# A nanobody against a Bacteroidota HMA domain, substitution by substitution

The starting design is a 119-residue nanobody (VHH) that sits against the helices and an adjoining loop of an HMA domain-containing protein from Bacteroidota.

Target sequence: MQKIYFTVMIKVILYSWNEGLKKVSLTKLQIDLLGKSLKESKSNVDLLLEGNKVIFEVENPDLAKVFLHEADKLGVNCKMFVE

Starting nanobody: QVQLQESGGGLVQAGGSLRLSCAASGTIGGISVTGWYRQAPGKQREWVAGISSSGLTAYADFVKGRFTISRDNAKNTVFLQMNSLKPEDTAVYYCNRYYRRDGKSYNPWGKGTQVTVSS

Predicted structure:
Amino acid sequence: MQKIYFTVMIKVILYSWNEGLKKVSLTKLQIDLLGKSLKESKSNVDLLLEGNKVIFEVENPDLAKVFLHEADKLGVNCKMFVE
Amino acid sequence: QVQLQESGGGLVQAGGSLRLSCAASGTIGGISVTGWYRQAPGKQREWVAGISSSGLTAYADFVKGRFTISRDNAKNTVFLQMNSLKPEDTAVYYCNRYYRRDGKSYNPWGKGTQVTVSS
């Protein structure tokens, strides 16, 4: 029944990081799961390290859940909101 | 759009195992994610596990250690290996896939497969 779906925007927020954050892996995660460019992905990691929150708009809840789970393993404190 | 077909459900005693399959009818390129959900009678459907086209996985807290989601090399079939089954795992299990094709997003569901765990 969900051949055509309504767009549901999920916000994934990276709000802090822990000692030992795996920066290269976080860059790769954005590319592999969110389709971001290498340049944008590295920039987002730099912003996070500088103390800024990084927010992603993700259009699918399964995609957001996988991202959140993997980011947590890499040393990122993160959460999602469904709108 | 791709059609999804679940299989592998059935009746099993508590402590037993089942392997569910979610086969897709066609090739999906690019980024995609497949999720398993379940719904018991009178309850809301709940997410069980997910796997991305790159092989990254995530699980609901209640699953911890008992179920494993995986995919084969062809990327057209996703599996849910369910071990140490409990009566409370009794439900219809659905697979769902998110993908993009020709600039459009698709999120088809399978028809479901019944899993019944007896005491």
């Amino acid at each position: 029944m969900q051949k055509i779906y309504f767009t549901v925007m999920i916000k994934v927020i990276l709000y802090s990081w822990n000692e030992g954050l795996k920066k290269v892996s976080l860059t790769k995660l954005q590319i592999d799961l969110l389709g971001k460019s290498l340049k944008e992905s590295k920039s987002n990691v730099d912003l996070l390290l500088e103390g800024n929150k990084v927010i992603f708009e993700v259009e699918n809840p399964d995609l957001a859940k996988v991202f959140l789970h993997e980011a947590d393993k890499l040393g990122v404190n993160c959460k999602m909101f469904v709108e | 759009q791709v059609q999804l077909q679940e299989s592998g459900g059935g009746l099993v005693q508590a402590g037993g195992s089942l392997r569910l399959s979610c086969a897709a009818s066609g090739t999906i390129g690019g980024i995609s994610v497949t999720g398993w959900y379940r719904q018991a009678p009178g309850k809301q459907r709940e997410w069980v596990a997910g796997i991305s086209s790159s092989g990254l996985t995530a699980y609901a807290d209640f699953v911890k250690g008992r179920f494993t989601i995986s995919r084969d090399n062809a990327k057209n079939t996703v599996f849910l290996q369910m071990n140490s089954l409990k009566p409370e795992d009794t439900a219809v299990y659905y697979c769902n896939r998110y993908y993009r094709r020709d600039g459009k997003s698709y999120n088809p569901w399978g028809k479901g497969t019944q899993v019944t765990v007896s005491s």

Numbering runs sequentially along each chain, without an antibody scheme. In the binder's CDR1, I31 rests on target L33, and V33 on target D62 and L63. Framework residues Y37 and W47 hydrogen bond to target D62, while CDR2 lies along the helix carrying target V66, H69 and E70. From CDR3, Y98, R100 and S105 converge on target E59.

All structures here are predicted, and every binding outcome is computed from them rather than measured. Each design is compared with the parent sequence, meaning the best one up to that point.

## CDR2 and the neighboring loops

The first design changes S to D at position 52 and L to D at position 56. Binder S52 grazes target L33 and V66, and L56 packs against target E70. For binding to the target, the pair is predicted to be strongly detrimental. No reliable pose emerges. Carboxylates beside hydrophobic residues and a glutamate are plausibly a poor match, though either substitution could be responsible.

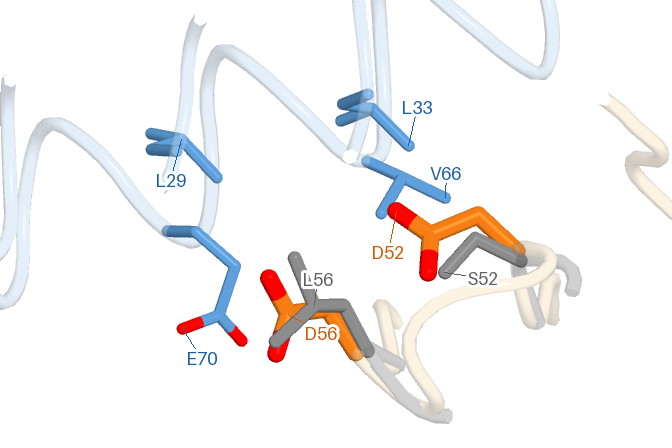
S to D at position 52 and L to D at position 56, overlaid on the parent's pose near target L29, L33, V66 and E70, with old side chains gray, new ones orange and target residues blue. These views use one predicted model apiece and draw its polar contacts as dashes; the description keeps to bonds found in a majority of the models.

Next is A to G at position 58, where the binder's methyl group presses on target V66 and H69. Put simply, this substitution is predicted to make the binder stick much more tightly. G58 only brushes those residues, but contacts appear elsewhere: binder L56 reaches target L33, the T57 backbone hydrogen bonds to target E70, and Y98 meets target L63. Removing the methyl probably lets CDR2 settle against the helix. G58 joins the parent sequence.

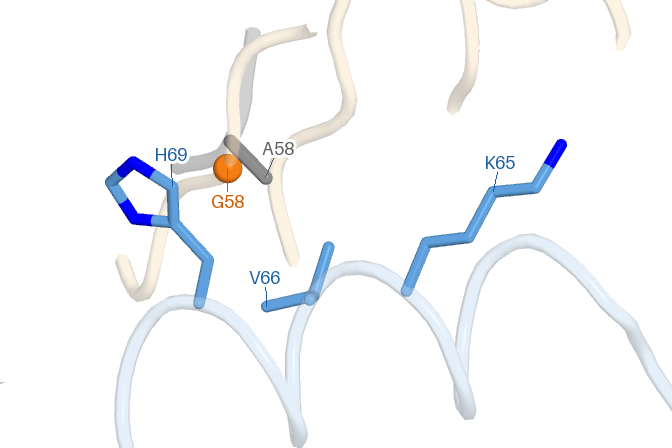
A to G at position 58, with target K65, V66 and H69.

Another design combines V to F at position 33 with G to Y at position 58. Binder V33 sits on target D62 and L63, and G58 skims target V66 and H69. Next to the parent sequence, this variant is expected to bind far worse. Its placement is uncertain. Either ring might crowd a close-fitting surface.

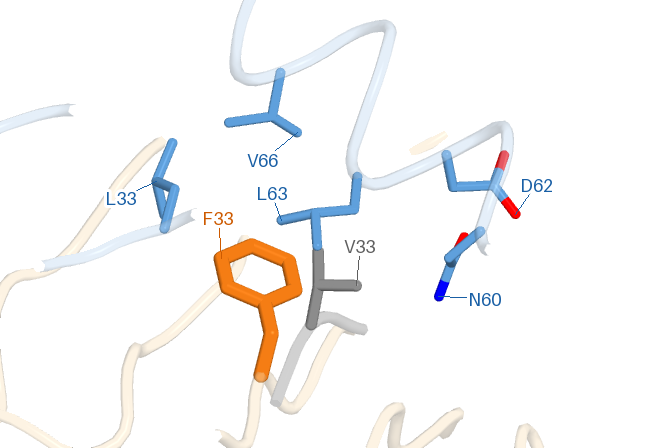
V to F at position 33, with target L33, N60, D62, L63 and V66.

Then come Y to L at position 59 and R to Y at position 100. Binder Y59 has only a glancing contact with target H69, whereas R100 forms a salt bridge with target E59. Introduced into this binder, the pair is a major predicted setback. It yields no dependable pose. Losing the charge pair is a reasonable suspect, but position 59 may contribute too.

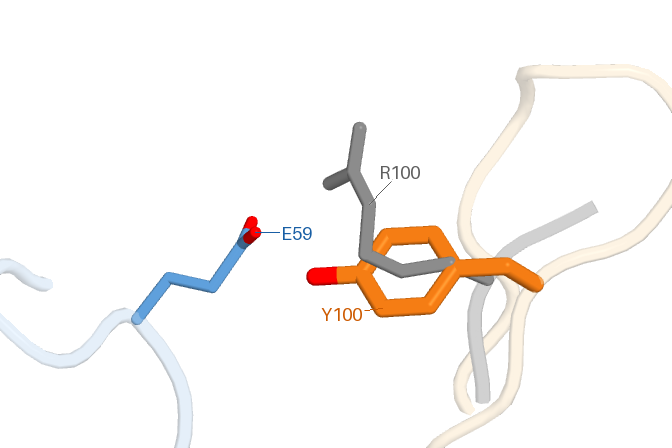
R to Y at position 100, overlaid on the parent's pose beside target E59.

## The surface around target D32, L33 and D62

This design changes G to T at position 35 and S to A at position 54. Binder G35 just reaches target D62, and S54 just reaches target D32. When introduced into this binder, the two improve predicted binding. T35 packs against D62 and hydrogen bonds to it, while binder W47 gives up its own bond to that aspartate. A54 packs on D32. Both small side chains seem to fill spare room, although their contributions cannot be separated. Both are carried forward.

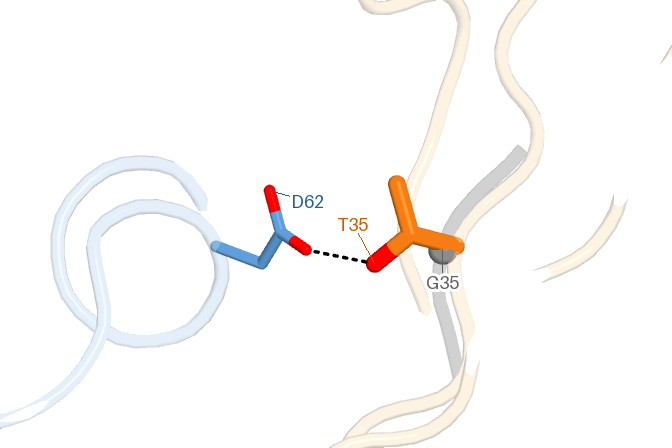
G to T at position 35, with target D62.

Now take V to A at position 33, the binder residue resting on target D62 and L63. For binding to the target, this is computed to be highly detrimental. The complex has no trustworthy pose. Alanine probably leaves a gap, and together with the phenylalanine design this suggests a need for valine's particular size.

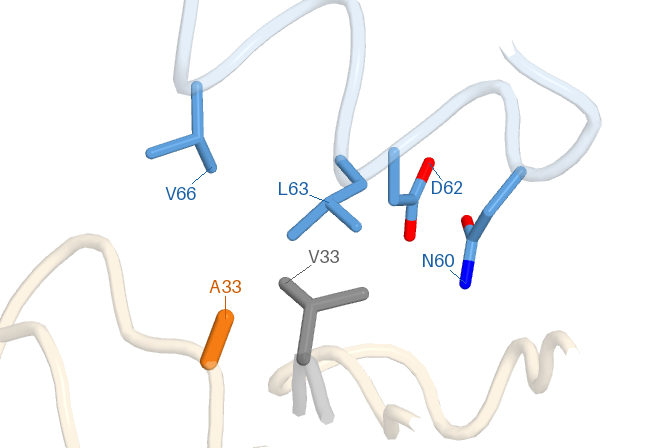
V to A at position 33, with target N60, D62, L63 and V66.

The next substitution is S to L at position 52, where the binder's serine lightly touches target L33. Put simply, leucine is predicted to make the binder stick far less tightly. Again the binder cannot be placed with confidence. Even with hydrophobic neighbors, the site may be too cramped for anything much larger than serine, which would also fit the aspartate design.

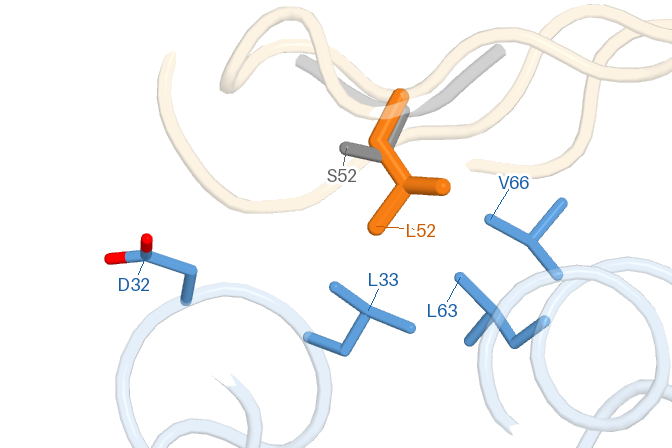
S to L at position 52, with target D32, L33, L63 and V66.

## CDR3 and the loop at target E59

One design pairs L to V at position 56 with Y to R at position 98. Binder L56 by now lies against target L29, D32, L33 and E70. Y98 hydrogen bonds to target E59 and packs on target N60 and L63. Next to the parent sequence, the variant binds far worse in the prediction. No convincing pose is found. Valine shortens the reach of position 56 and arginine removes a ring, so either could cost packing.

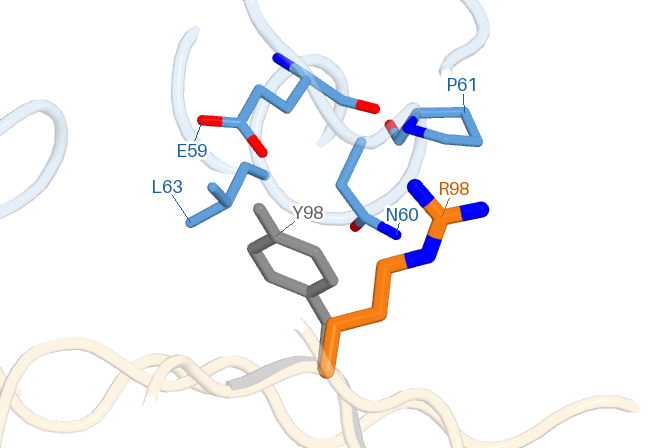
Y to R at position 98, overlaid on the parent's pose near target E59, N60, P61 and L63.

Y to N at position 98 replaces that same binder tyrosine, with its bond to target E59 and packing on N60 and L63. Introduced into this binder, asparagine is a large setback for modelled binding. N98 hydrogen bonds to target N60 and D62 and still packs on N60, but loses E59 and L63. The new polar contacts apparently cannot replace the ring's reach and hydrophobic surface.

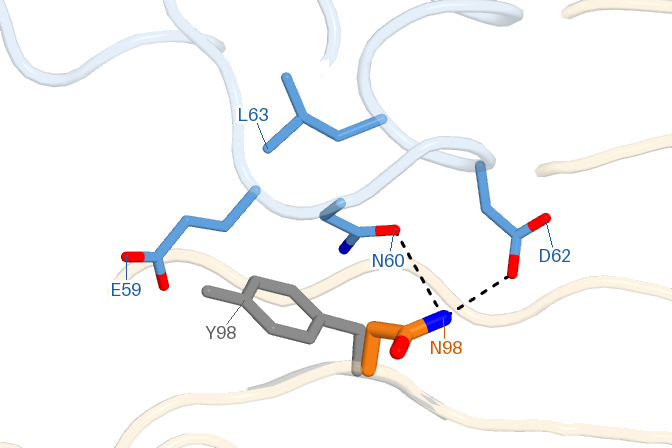
Y to N at position 98, with target E59, N60, D62 and L63.

R to T at position 100 alters the binder's salt-bridge partner for target E59. When introduced into this binder, it impairs predicted binding. T100 makes no consistent contact with the target. A long, positive side chain seems useful here, in keeping with the earlier tyrosine design.

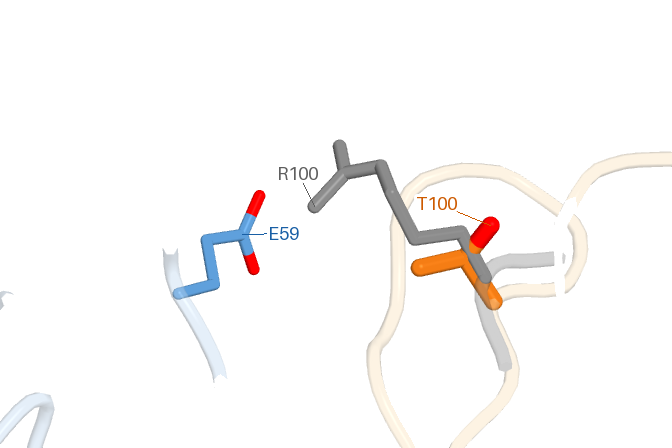
R to T at position 100, with target E59.

Y to R at position 98 then appears alone, again replacing the binder ring that meets target E59, N60 and L63. For binding to the target, it is predicted to be severely detrimental. There is no reliable pose, so this substitution could account for the earlier result without the valine at position 56. Nearby acidic residues are evidently not enough to make arginine fit, perhaps because it cannot pack as tyrosine does.

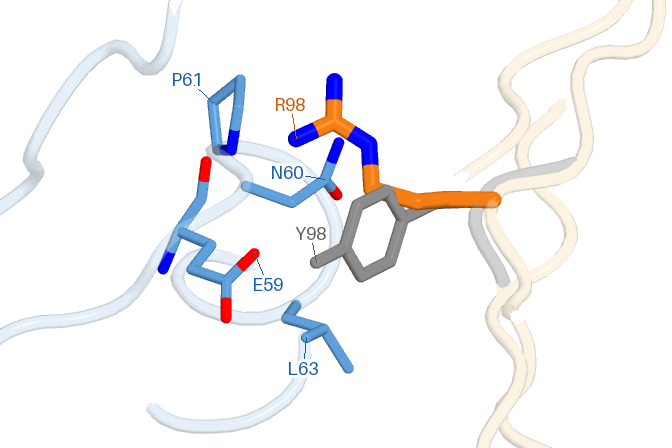
Y to R at position 98, overlaid on the parent's pose beside target E59, N60, P61 and L63.

## The target's helices and N-terminal segment

In the binder's CDR1, I to W at position 31 replaces a side chain lying on target L33 and L34. Put simply, tryptophan is expected to make the binder stick much less tightly. The pose becomes uncertain. Both residues are hydrophobic, so the likely problem is the indole's size and shape.

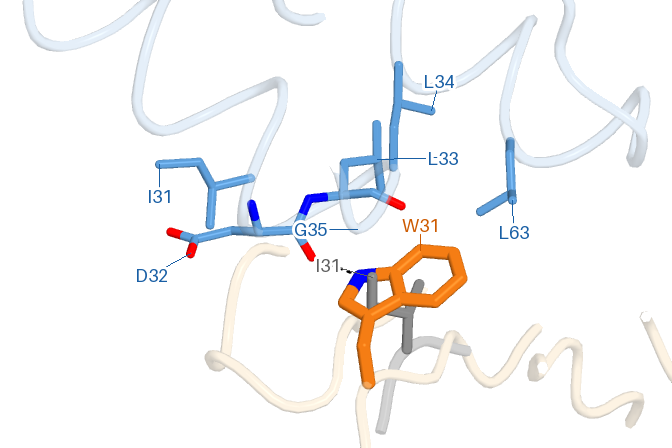
I to W at position 31, with target I31, D32, L33, L34, G35 and L63.

The following design has L to Y at position 56 and N to L at position 107. Binder L56 contacts target L29, D32, L33 and E70, while N107 grazes target Y5 and N60. Next to the parent sequence, this variant is predicted to bind better. Y56 keeps the same partners and L107 packs on Y5, although binder T35 and S105 lose their hydrogen bonds to target D62 and E59, respectively. Tyrosine may suit a patch that is part hydrophobic and part acidic, and leucine may suit an aromatic neighbor, but neither can take sole credit. Both enter the parent sequence.

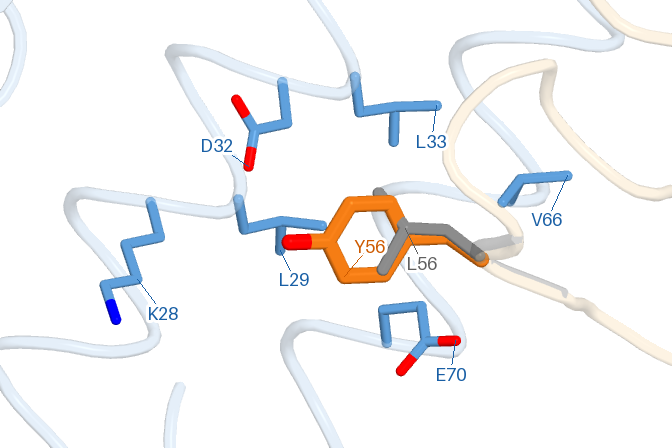
L to Y at position 56, with target K28, L29, D32, L33, V66 and E70.

Next are Y to P at position 56 and T to N at position 57. Binder Y56 covers target L29, D32, L33 and E70, and the T57 backbone hydrogen bonds to target H69 and E70. Introduced into this binder, the pair is a substantial predicted setback. N57 keeps the backbone bonds, but P56 loses D32 and L33. That points toward proline's reduced coverage, without isolating it.

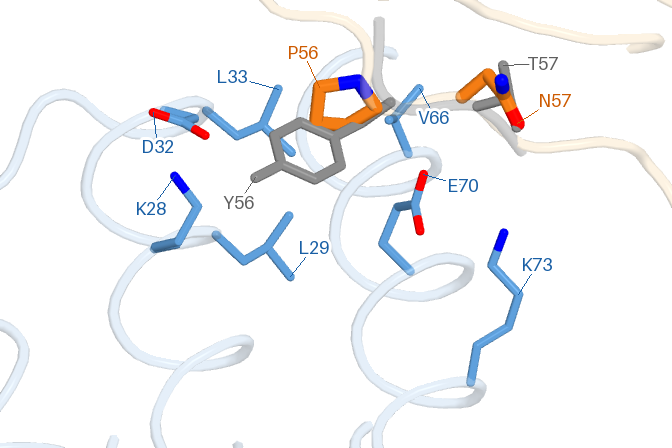
Y to P at position 56 and T to N at position 57, with target K28, L29, D32, L33, V66, E70 and K73.

T to I at position 57 changes only the binder residue whose backbone holds target H69 and E70. When introduced into this binder, it has essentially no effect on predicted binding. I57 makes the same bonds, so the side chain probably matters little. The parent sequence keeps threonine.

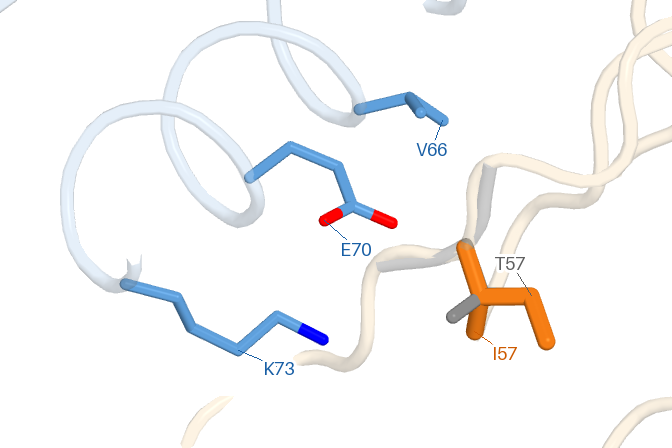
T to I at position 57, with target V66, E70 and K73.

Another pair is G to K at position 58 and Y to E at position 106. Binder G58 brushes target V66 and H69, and Y106 brushes target Q2 and Y5. For binding to the target, the combination is computed to be very detrimental. K58 packs on H69, E106 finds no lasting partner, and the pose shifts. Binder T57 loses its backbone bonds, and Y37 its packing on target D62. Lysine probably props CDR2 away from the helix, consistent with the alanine and tyrosine designs, though E106 may share the blame.

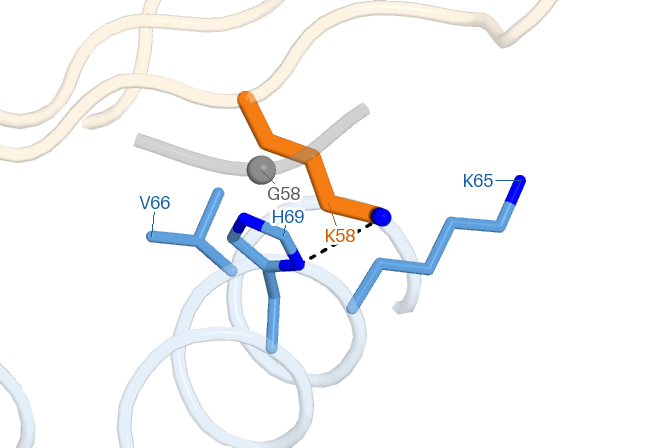
G to K at position 58, with target K65, V66 and H69.

L to I at position 107 reshapes the binder side chain that rests on target Y5. Put simply, the binder is predicted to stick about as tightly as before. I107 leaves Y5 and only grazes target N60, which suggests that the Y5 packing is dispensable. Leucine stays.

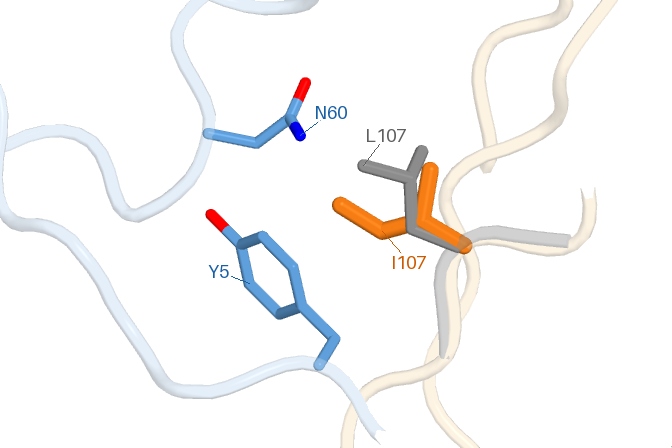
L to I at position 107, with target Y5 and N60.

## What this target wants from a binder

The best design overall carries T35, A54, Y56, G58 and L107. It has a confidently modelled interface and is predicted to bind far better than the start.

Final nanobody: QVQLQESGGGLVQAGGSLRLSCAASGTIGGISVTTWYRQAPGKQREWVAGISSAGYTGYADFVKGRFTISRDNAKNTVFLQMNSLKPEDTAVYYCNRYYRRDGKSYLPWGKGTQVTVSS

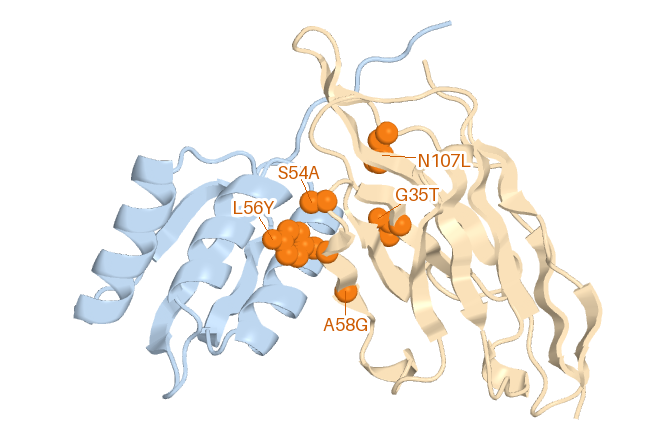
The whole final complex, with the target pale blue, the binder pale orange and side chains that differ from the start as orange spheres.

Along the target's V66, H69 and E70, the predictions favor a close approach by CDR2. Glycine at binder position 58 is the only gain traced to a single substitution, and it appears to help the backbone at position 57 bond to the helix, with either threonine or isoleucine there. Binder position 56 does well with a large side chain spanning target L29, D32, L33 and E70, while positions 52 and 54 do well with small ones.

Binder I31 and V33 supply moderately sized aliphatic packing on target L33, L34 and L63. Target D62 is met by packing from binder T35 and hydrogen bonds from Y37 and N96. At the target's E59 loop, the predictions favor tyrosine at binder position 98 and arginine at 100, even though the R100 salt bridge is not among the final model's steady contacts. Binder S105 makes a backbone hydrogen bond to target Y5, and neighboring position 107 accepts leucine or isoleucine.

The predictions argue against extra bulk at binder positions 31, 52 and 58, shrinking V33, and trading the Y98 ring for a polar or charged side chain. On the weaker evidence of paired substitutions, they also disfavor a ring at 33 and aspartate or proline at 56.